# Side-chain swaps in a nanobody against a stress-response A/B barrel protein

The target was a stress-response A/B barrel domain-containing protein from unclassified Actinomycetes, possibly a single domain of it. The site was mostly helical, with a neighboring loop and strand.

Target sequence: MTISHVVMWHLKGETPAEKAVSAERVRSVLLPLVERIPQIISMTLHDSVVHEARNADLILLSEFASVDDLLAYQVHPDHEAAAAVIRSVTTDRVVGDWITGA

Starting nanobody (VHH): QVQLVESGGGSVQAGGSLRLSCAASGKTDSILAMGWFRQAPGKEREGVAALLTRSGSTYYADSVKGRFTVSLDNAKNTVYLQMNSLKPEDTALYYCAALVEYGPYYDGGSPFNYWGQGTQVTVSA

Predicted complex (target, then binder):
């Protein structure tokens, strides 16, 4: 039994190329956290393939052993550093958290 | 409805020590985590240390590991940051922050939803 954590963003950028730059910034600061924050079981980032206004541009899928481990990840100083960069290249975010596997 | 008040800042020579305090008041039963942040002039605010209130687990930025210790006194609802072996690079305005369950929701990434006013730490060479 794990906790799944999903974050979805709209990216800054007026063109697809500019949004791709923003997406790379997010990947560059988030994916290294997997090696620094042991509570992260898994973390992947996905580009949206449907480009309508209601769809996010970039999707994070991640897993944690418990709500406490998710909380530890979220409050970690290295996460705050990544979040600051992400705020500079994103406009919106939506978050979901649920239990996976019984 | 949590208020955070930092104290204990000041000036010290390099190699010295300071202990910062952050007293929490209000609906403190809902605090899930406490954190310390700092901001030097012209720089982005950065996370220094965090503590989970239920488990007591602590996490540190690499730049302060082994020198700083965060701790909690549950009876006083006060979190501390013991800062040893201080360097001029530690000079900054230090903020206490809390993650309160069911508190205000901030778009913009930080989970911490209550912040103190900050206390200045100045480390001279």
């Amino acid at each position: 039994m794990t906790i799944s954590h999903v974050v979805m963003w709209h990216l800054k950028g007026e063109t697809p190329a500019e949004k791709a730059v923003s997406a790379e910034r997010v990947r560059s600061v988030l994916l290294p956290l997997v090696e620094r924050i042991p509570q992260i079981i898994s973390m992947t980032l996905h580009d949206s393939v449907v480009h309508e206004a209601r769809n996010a541009d970039l999707i994070l899928l991640s897993e944690f052993a418990s709500v406490d481990d998710l909380l530890a990840y979220q409050v970690h100083p290295d996460h705050e550093a990544a979040a600051a960069v992400i705020r500079s290249v994103t406009t919106d975010r939506v978050v979901g958290d649920w239990i996976t596997g019984a | 409805q949590v208020q955070l008040v930092e104290s204990g800042g000041g000036s010290v020579q390099a190699g010295g020590s300071l202990r910062l305090s952050c007293a929490a008041s209000g609906k403190t039963d809902s605090i899930l985590a406490m954190g310390w942040f700092r901001q030097a002039p012209g720089k982005e605010r950065e996370g220094v240390a965090a503590l989970l209130t239920r488990s007591g687990s602590t996490y540190y930025a690499d730049s302060v590991k082994g020198r700083f210790t965060v701790s909690l006194d549950n009876a006083k609802n006060t979190v501390y940051l013991q800062m040893n072996s201080l360097k001029p690079e530690d000079t900054a305005l230090y903020y206490c922050a809390a993650l309160v369950e069911y508190g205000p929701y901030y778009d913009g990434g930080s989970p911490f939803n209550y912040w103190g006013q900050g206390t200045q730490v100045t480390v001279s060479a």

Numbering ran sequentially along each chain, without an antibody scheme. The site comprised target residues D68, L71, A72, Q74, V75, P77, D78, H79, E80, A83 and R87 in helices, H76 in the loop and R93 in the strand.

All structures and outcomes were computed, and none was tested by experiment. Every swap was made in the nanobody, on the best design so far (the baseline), and was compared with that design.

## Design 1: L52P and G109R

In CDR2, L52 packed on target L71 and A72, while G109 in CDR3 only grazed target H79, A83, R87 and R93. Swapping them for proline and arginine was strongly disfavored by the calculation. No reliable pose emerged. Proline may have distorted CDR2, or arginine crowded the interface, but the effects could not be separated.

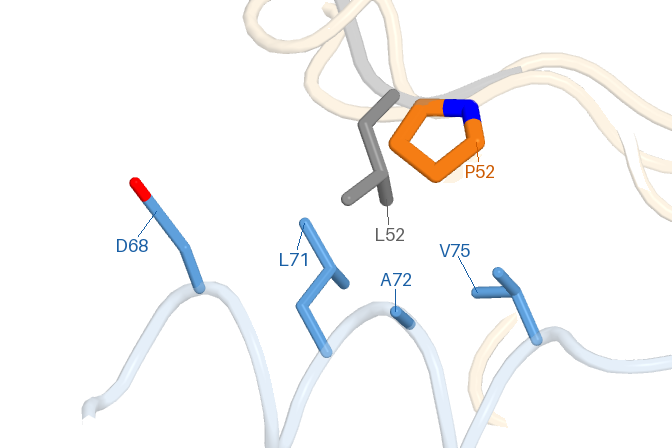
L52P beside target D68, L71, A72 and V75, with the old side chain gray, the new one orange and target residues blue. Only one of the repeated predictions is pictured each time, with dashes for its possible hydrogen bonds; the text counts only contacts that most of the models share.

## Design 2: Y105F

This swap removed the hydroxyl from Y105, a CDR3 residue without lasting target contact. The modelled interface was essentially unchanged, and the baseline stayed. F105 merely brushed target R93, suggesting a peripheral position.

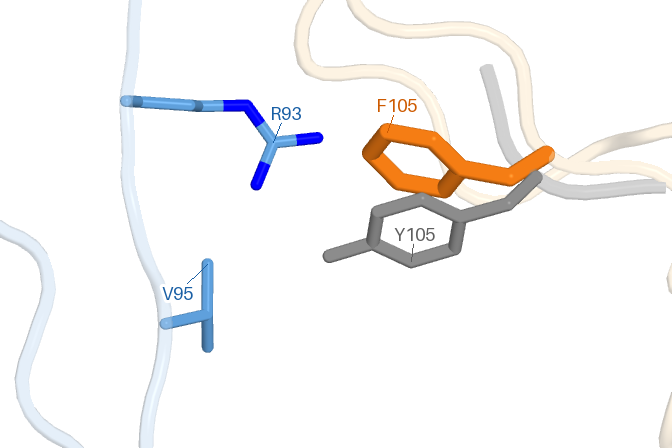
Y105F with target R93 and V95.

## Design 3: Y59S

Serine replaced Y59 of CDR2, which lay against target A72 and H76. The modelled interface improved, and Y59S entered the baseline. S59 kept the H76 contact, and nanobody R54 gained a salt bridge to target D68. Removing the ring may have let CDR2 settle more comfortably against the helix.

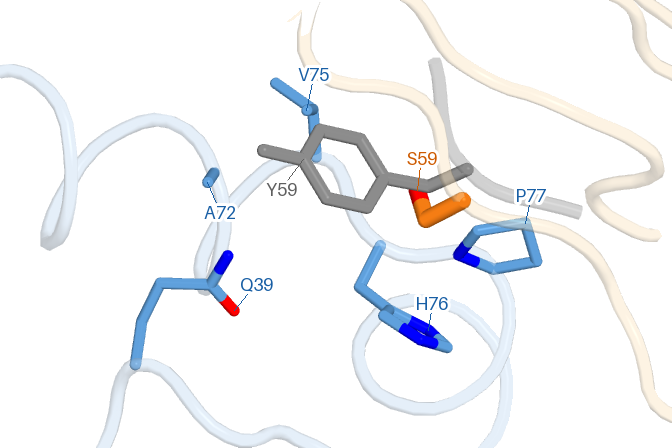
Y59S with target A72, V75, H76 and P77.

## Design 4: L52W

Tryptophan was substituted for the leucine resting on target L71 and A72. The calculation disfavored it heavily and could not place the nanobody with confidence. The indole was probably too bulky to sit as leucine had.

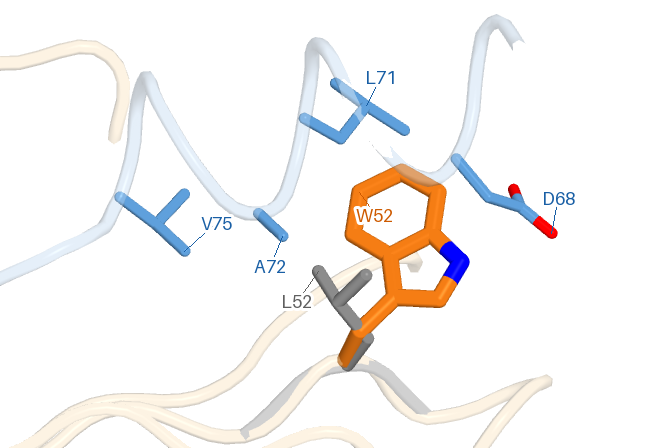
L52W laid onto the earlier design's pose, with target L71 and A72.

## Design 5: L52S

The same leucine, in contact with target L71 and A72, became a small, polar serine. The modelled interface deteriorated. S52 scarcely reached L71, and although nanobody A33 now packed on target V75 and R54 on target D68, these contacts apparently did not replace the lost hydrophobic burial.

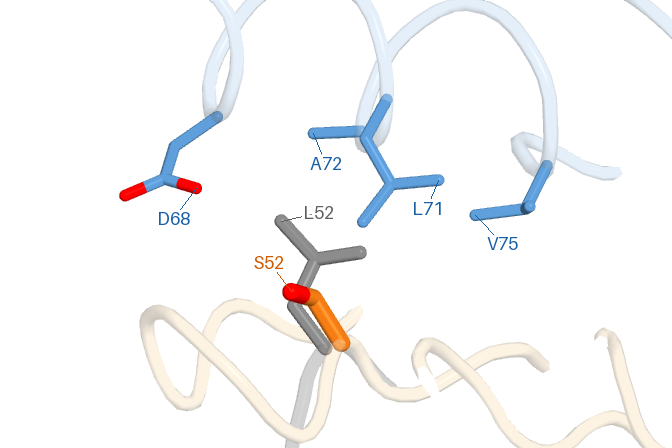
L52S with target D68, L71, A72 and V75.

## Design 6: A50L

A50 in CDR2 set its methyl group against target V75. With leucine there, the modelled interface deteriorated sharply. The complex had no dependable pose, suggesting little spare room around the alanine.

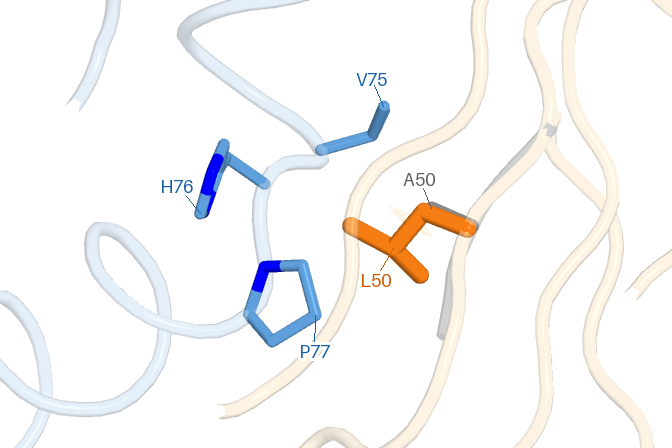
A50L laid onto the earlier design's pose, with target V75, H76 and P77.

## Design 7: A50V

Valine offered a more modest enlargement of the alanine touching target V75. It was strongly disfavored, and the binding mode was left uncertain. Even two extra methyl groups seemed to obstruct a close approach.

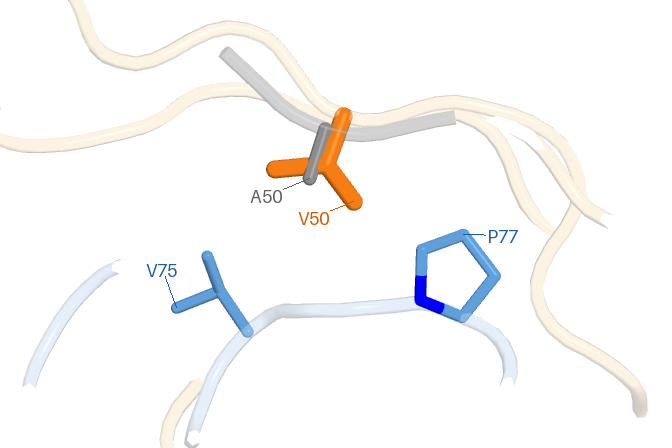
A50V with target V75 and P77.

## Design 8: L52H

Histidine put a polar ring in place of the leucine packed on target L71 and A72. A large deterioration of the modelled interface followed. H52 lay against D68 and L71 but lost A72, while nanobody A33 met target V75. The imidazole likely matched this nonpolar patch poorly.

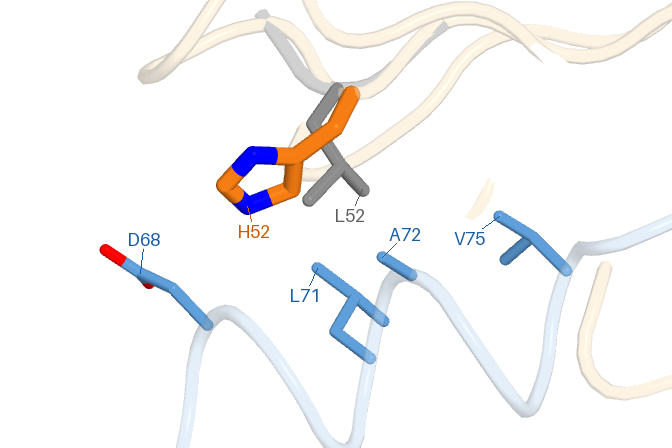
L52H with target D68, L71 and A72.

## Design 9: L52W and R54H

Two CDR2 residues were swapped: L52, which covered target L71 and A72, and R54, which formed a salt bridge with target D68. The pair was heavily disfavored and yielded no trustworthy pose. Mostly neutral histidine would be a weaker partner for aspartate, but L52W alone had failed similarly, so the cost of R54H remained unknown.

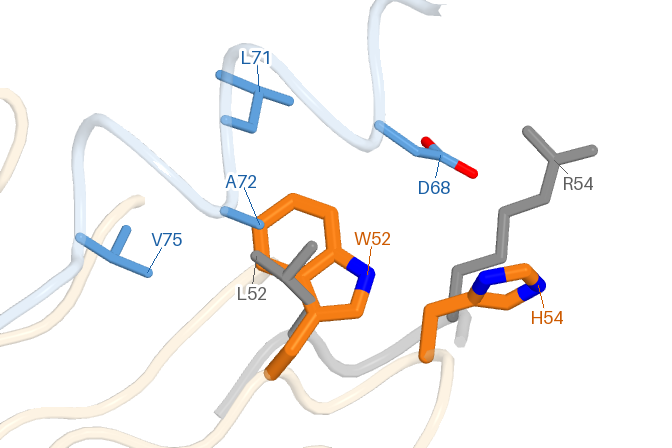
L52W and R54H with target D68, L71 and A72.

## Design 10: A50I

Isoleucine, branched close to the backbone, replaced the alanine facing target V75. The modelled interface deteriorated severely, with no well-defined docking arrangement. Together with leucine and valine, this pointed to a size limit that hydrophobicity could not offset.

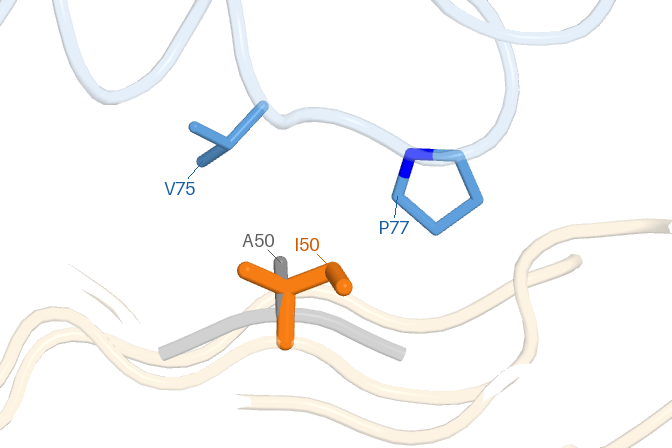
A50I with target V75 and P77.

## Design 11: L99R and F112Y

In CDR3, L99 lightly touched target L71 and V75, and F112 packed on V75. The calculation favored the double swap, and both changes were carried forward. R99 only skimmed L71, whereas Y112 packed on V75 and target E80 and hydrogen-bonded to the V75 backbone. These contacts may have helped, but neither swap could be credited alone.

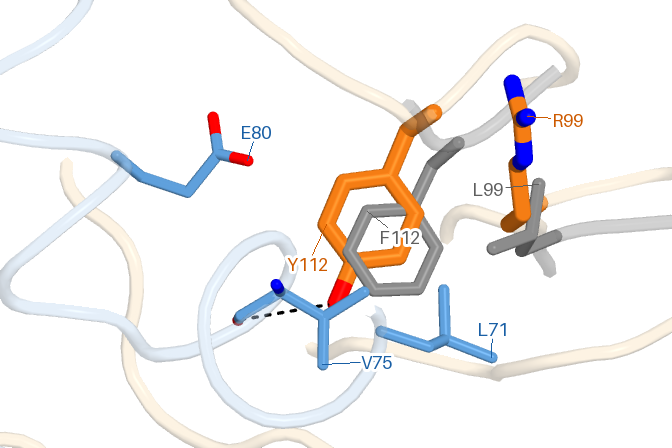
F112Y and L99R with target L71, V75 and E80.

## Design 12: Y112I

Isoleucine replaced the tyrosine that packed on target V75 and E80 and bonded to the V75 backbone. The modelled interface deteriorated. I112 made no persistent target contact, probably because it lacked the ring's reach and flat surface.

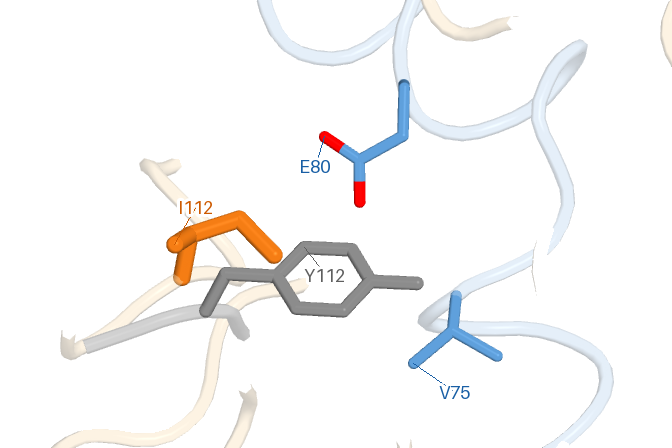
Y112I with target V75 and E80.

## Design 13: P111G

P111 in CDR3, which rested on target Q74 and V75, was swapped for glycine. This was favored by the calculation and joined the baseline. G111 formed a backbone hydrogen bond to target E80. Unlike proline, glycine has a backbone NH to donate, and its flexibility may have helped the loop approach the carboxylate.

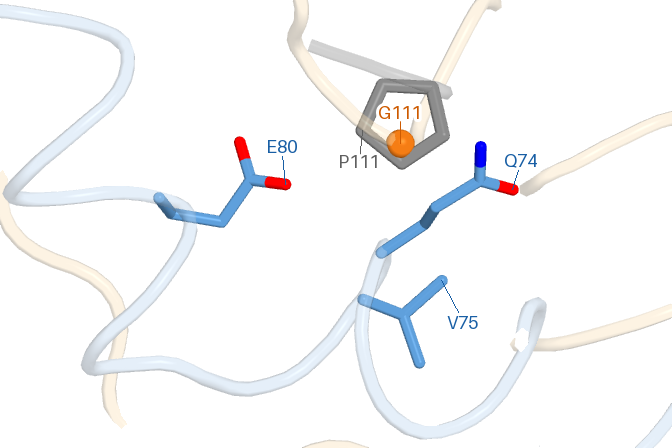
P111G with target Q74, V75 and E80.

## Design 14: Y112F

Y112, packed on target V75 and E80 and hydrogen-bonded to the V75 backbone, lost its hydroxyl. The calculation was indifferent, so the baseline kept tyrosine. F112 preserved the packing without the bond, implying that the ring mattered most. This hinted that R99 had contributed to the gain in design 11, although the loop had since changed.

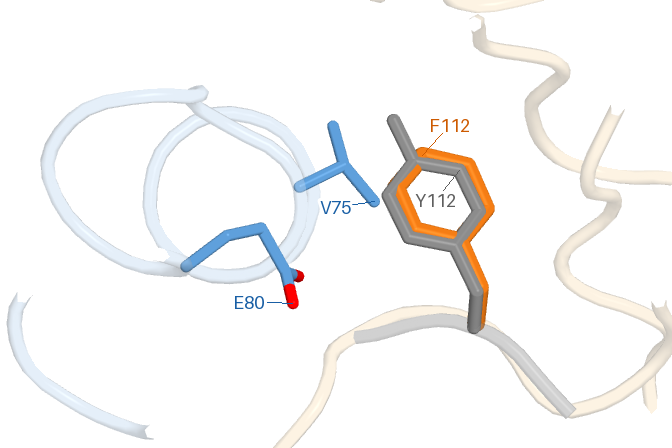
Y112F with target V75 and E80.

## Design 15: S59E

Glutamate introduced a negative charge where S59 touched target H76. The calculation strongly disfavored the swap. Yet E59 packed on H76 and hydrogen-bonded to it, nanobody L32 reached target L71, and nanobody D62 no longer lay near the like-charged target D78. These contacts did not explain the result, though partly burying a carboxylate near an acidic site may have been costly.

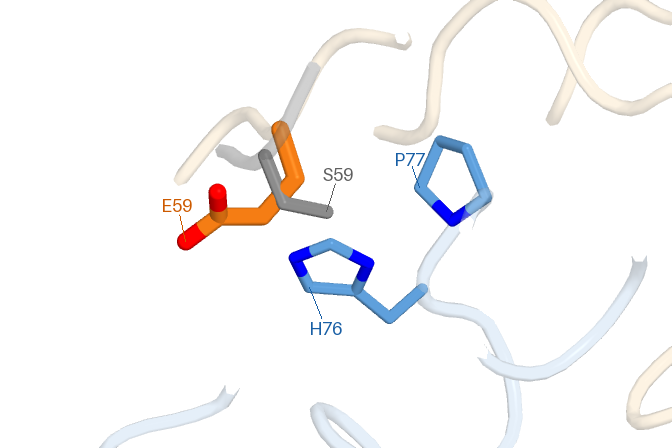
S59E with target H76 and P77.

## Design 16: G111L

Leucine took the place of the glycine whose backbone bonded to target E80. The modelled interface deteriorated. L111 packed on target Q74, but the E80 bond disappeared, and nanobody R99 lost the L71 packing and Q74 hydrogen bond it made in the baseline. Like proline, leucine occupied space beside Q74, perhaps holding the loop away from better contacts.

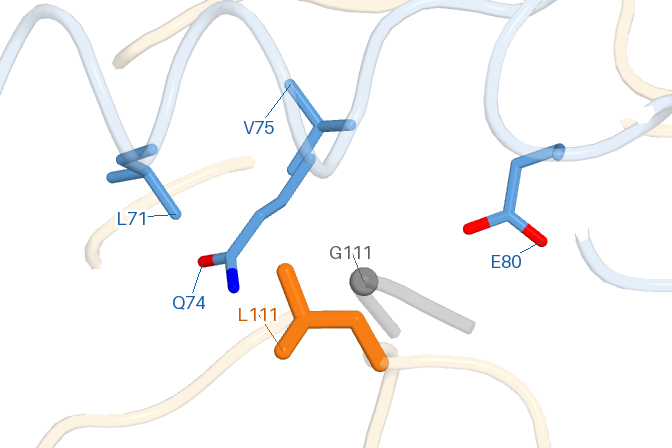
G111L with target L71, Q74, V75 and E80.

## Design 17: L52W

Tryptophan was tried on the baseline with its altered CDR3, where L52 still packed on target L71 and A72. The calculation disfavored it by a wide margin. This time a pose was obtained, with W52 against L71, A72 and V75. Broader contact did not bring a better predicted fit, plausibly because the ring was oversized.

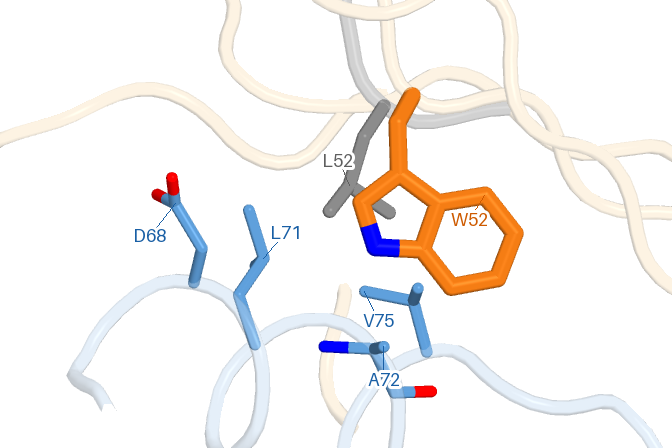
L52W with target L71, A72 and V75.

## Design 18: Y112N

Asparagine, short and polar, replaced the tyrosine that lay on target V75 and E80 and bonded to the V75 backbone. The swap was disfavored. N112 had no stable target contact, and the bond from nanobody G111 to E80 also vanished, suggesting that the ring helped position the adjacent backbone.

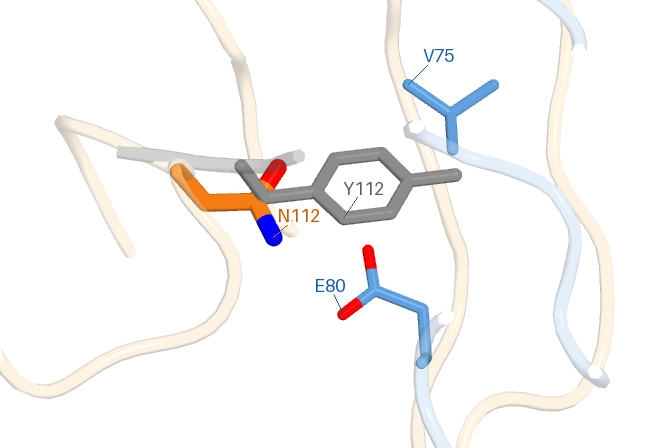
Y112N with target V75 and E80.

## The final design and what the target wants

Design 13, carrying Y59S, L99R, P111G and F112Y, was the best overall. Its modelled interface was confidently predicted and greatly improved over the start.

Final nanobody: QVQLVESGGGSVQAGGSLRLSCAASGKTDSILAMGWFRQAPGKEREGVAALLTRSGSTSYADSVKGRFTVSLDNAKNTVYLQMNSLKPEDTALYYCAARVEYGPYYDGGSGYNYWGQGTQVTVSA

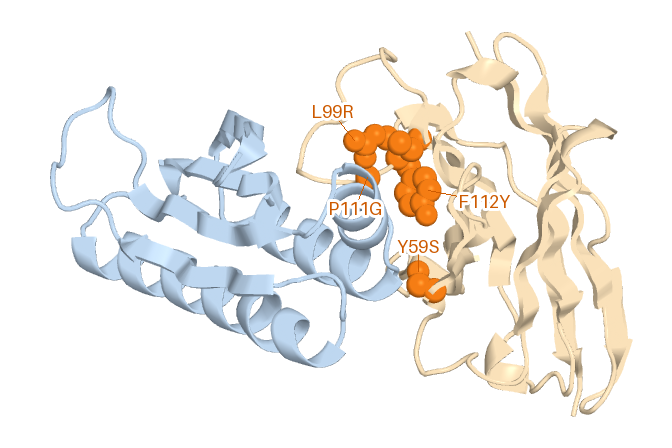
The whole final complex, with the target pale blue, the nanobody pale orange and side chains that differ from the start as orange spheres.

The predictions favored a close fit around target V75, which met nanobody A33, A50 and Y112. Position 50 called for alanine over larger aliphatic residues. Position 52 called for leucine, a medium-sized hydrophobic cover for target L71 and A72. Position 59 did best with a small, neutral serine against target H76.

In CDR3, the predictions favored glycine at 111, with its backbone bonded to target E80, and an aromatic ring at 112, with the hydroxyl optional. E80 also packed against framework F37 and hydrogen-bonded to nanobody S110. Nanobody R99 packed on target L71 and bonded to Q74, and the nanobody G108 backbone bonded to target R87, though neither position was varied alone. Nanobody D62 remained near target D78, a possible repulsion that was never tested directly.

The choices to avoid, according to the calculation, were added bulk at 50, large rings or polar residues at 52, glutamate at 59, proline or leucine at 111, and shorter, nonaromatic side chains at 112.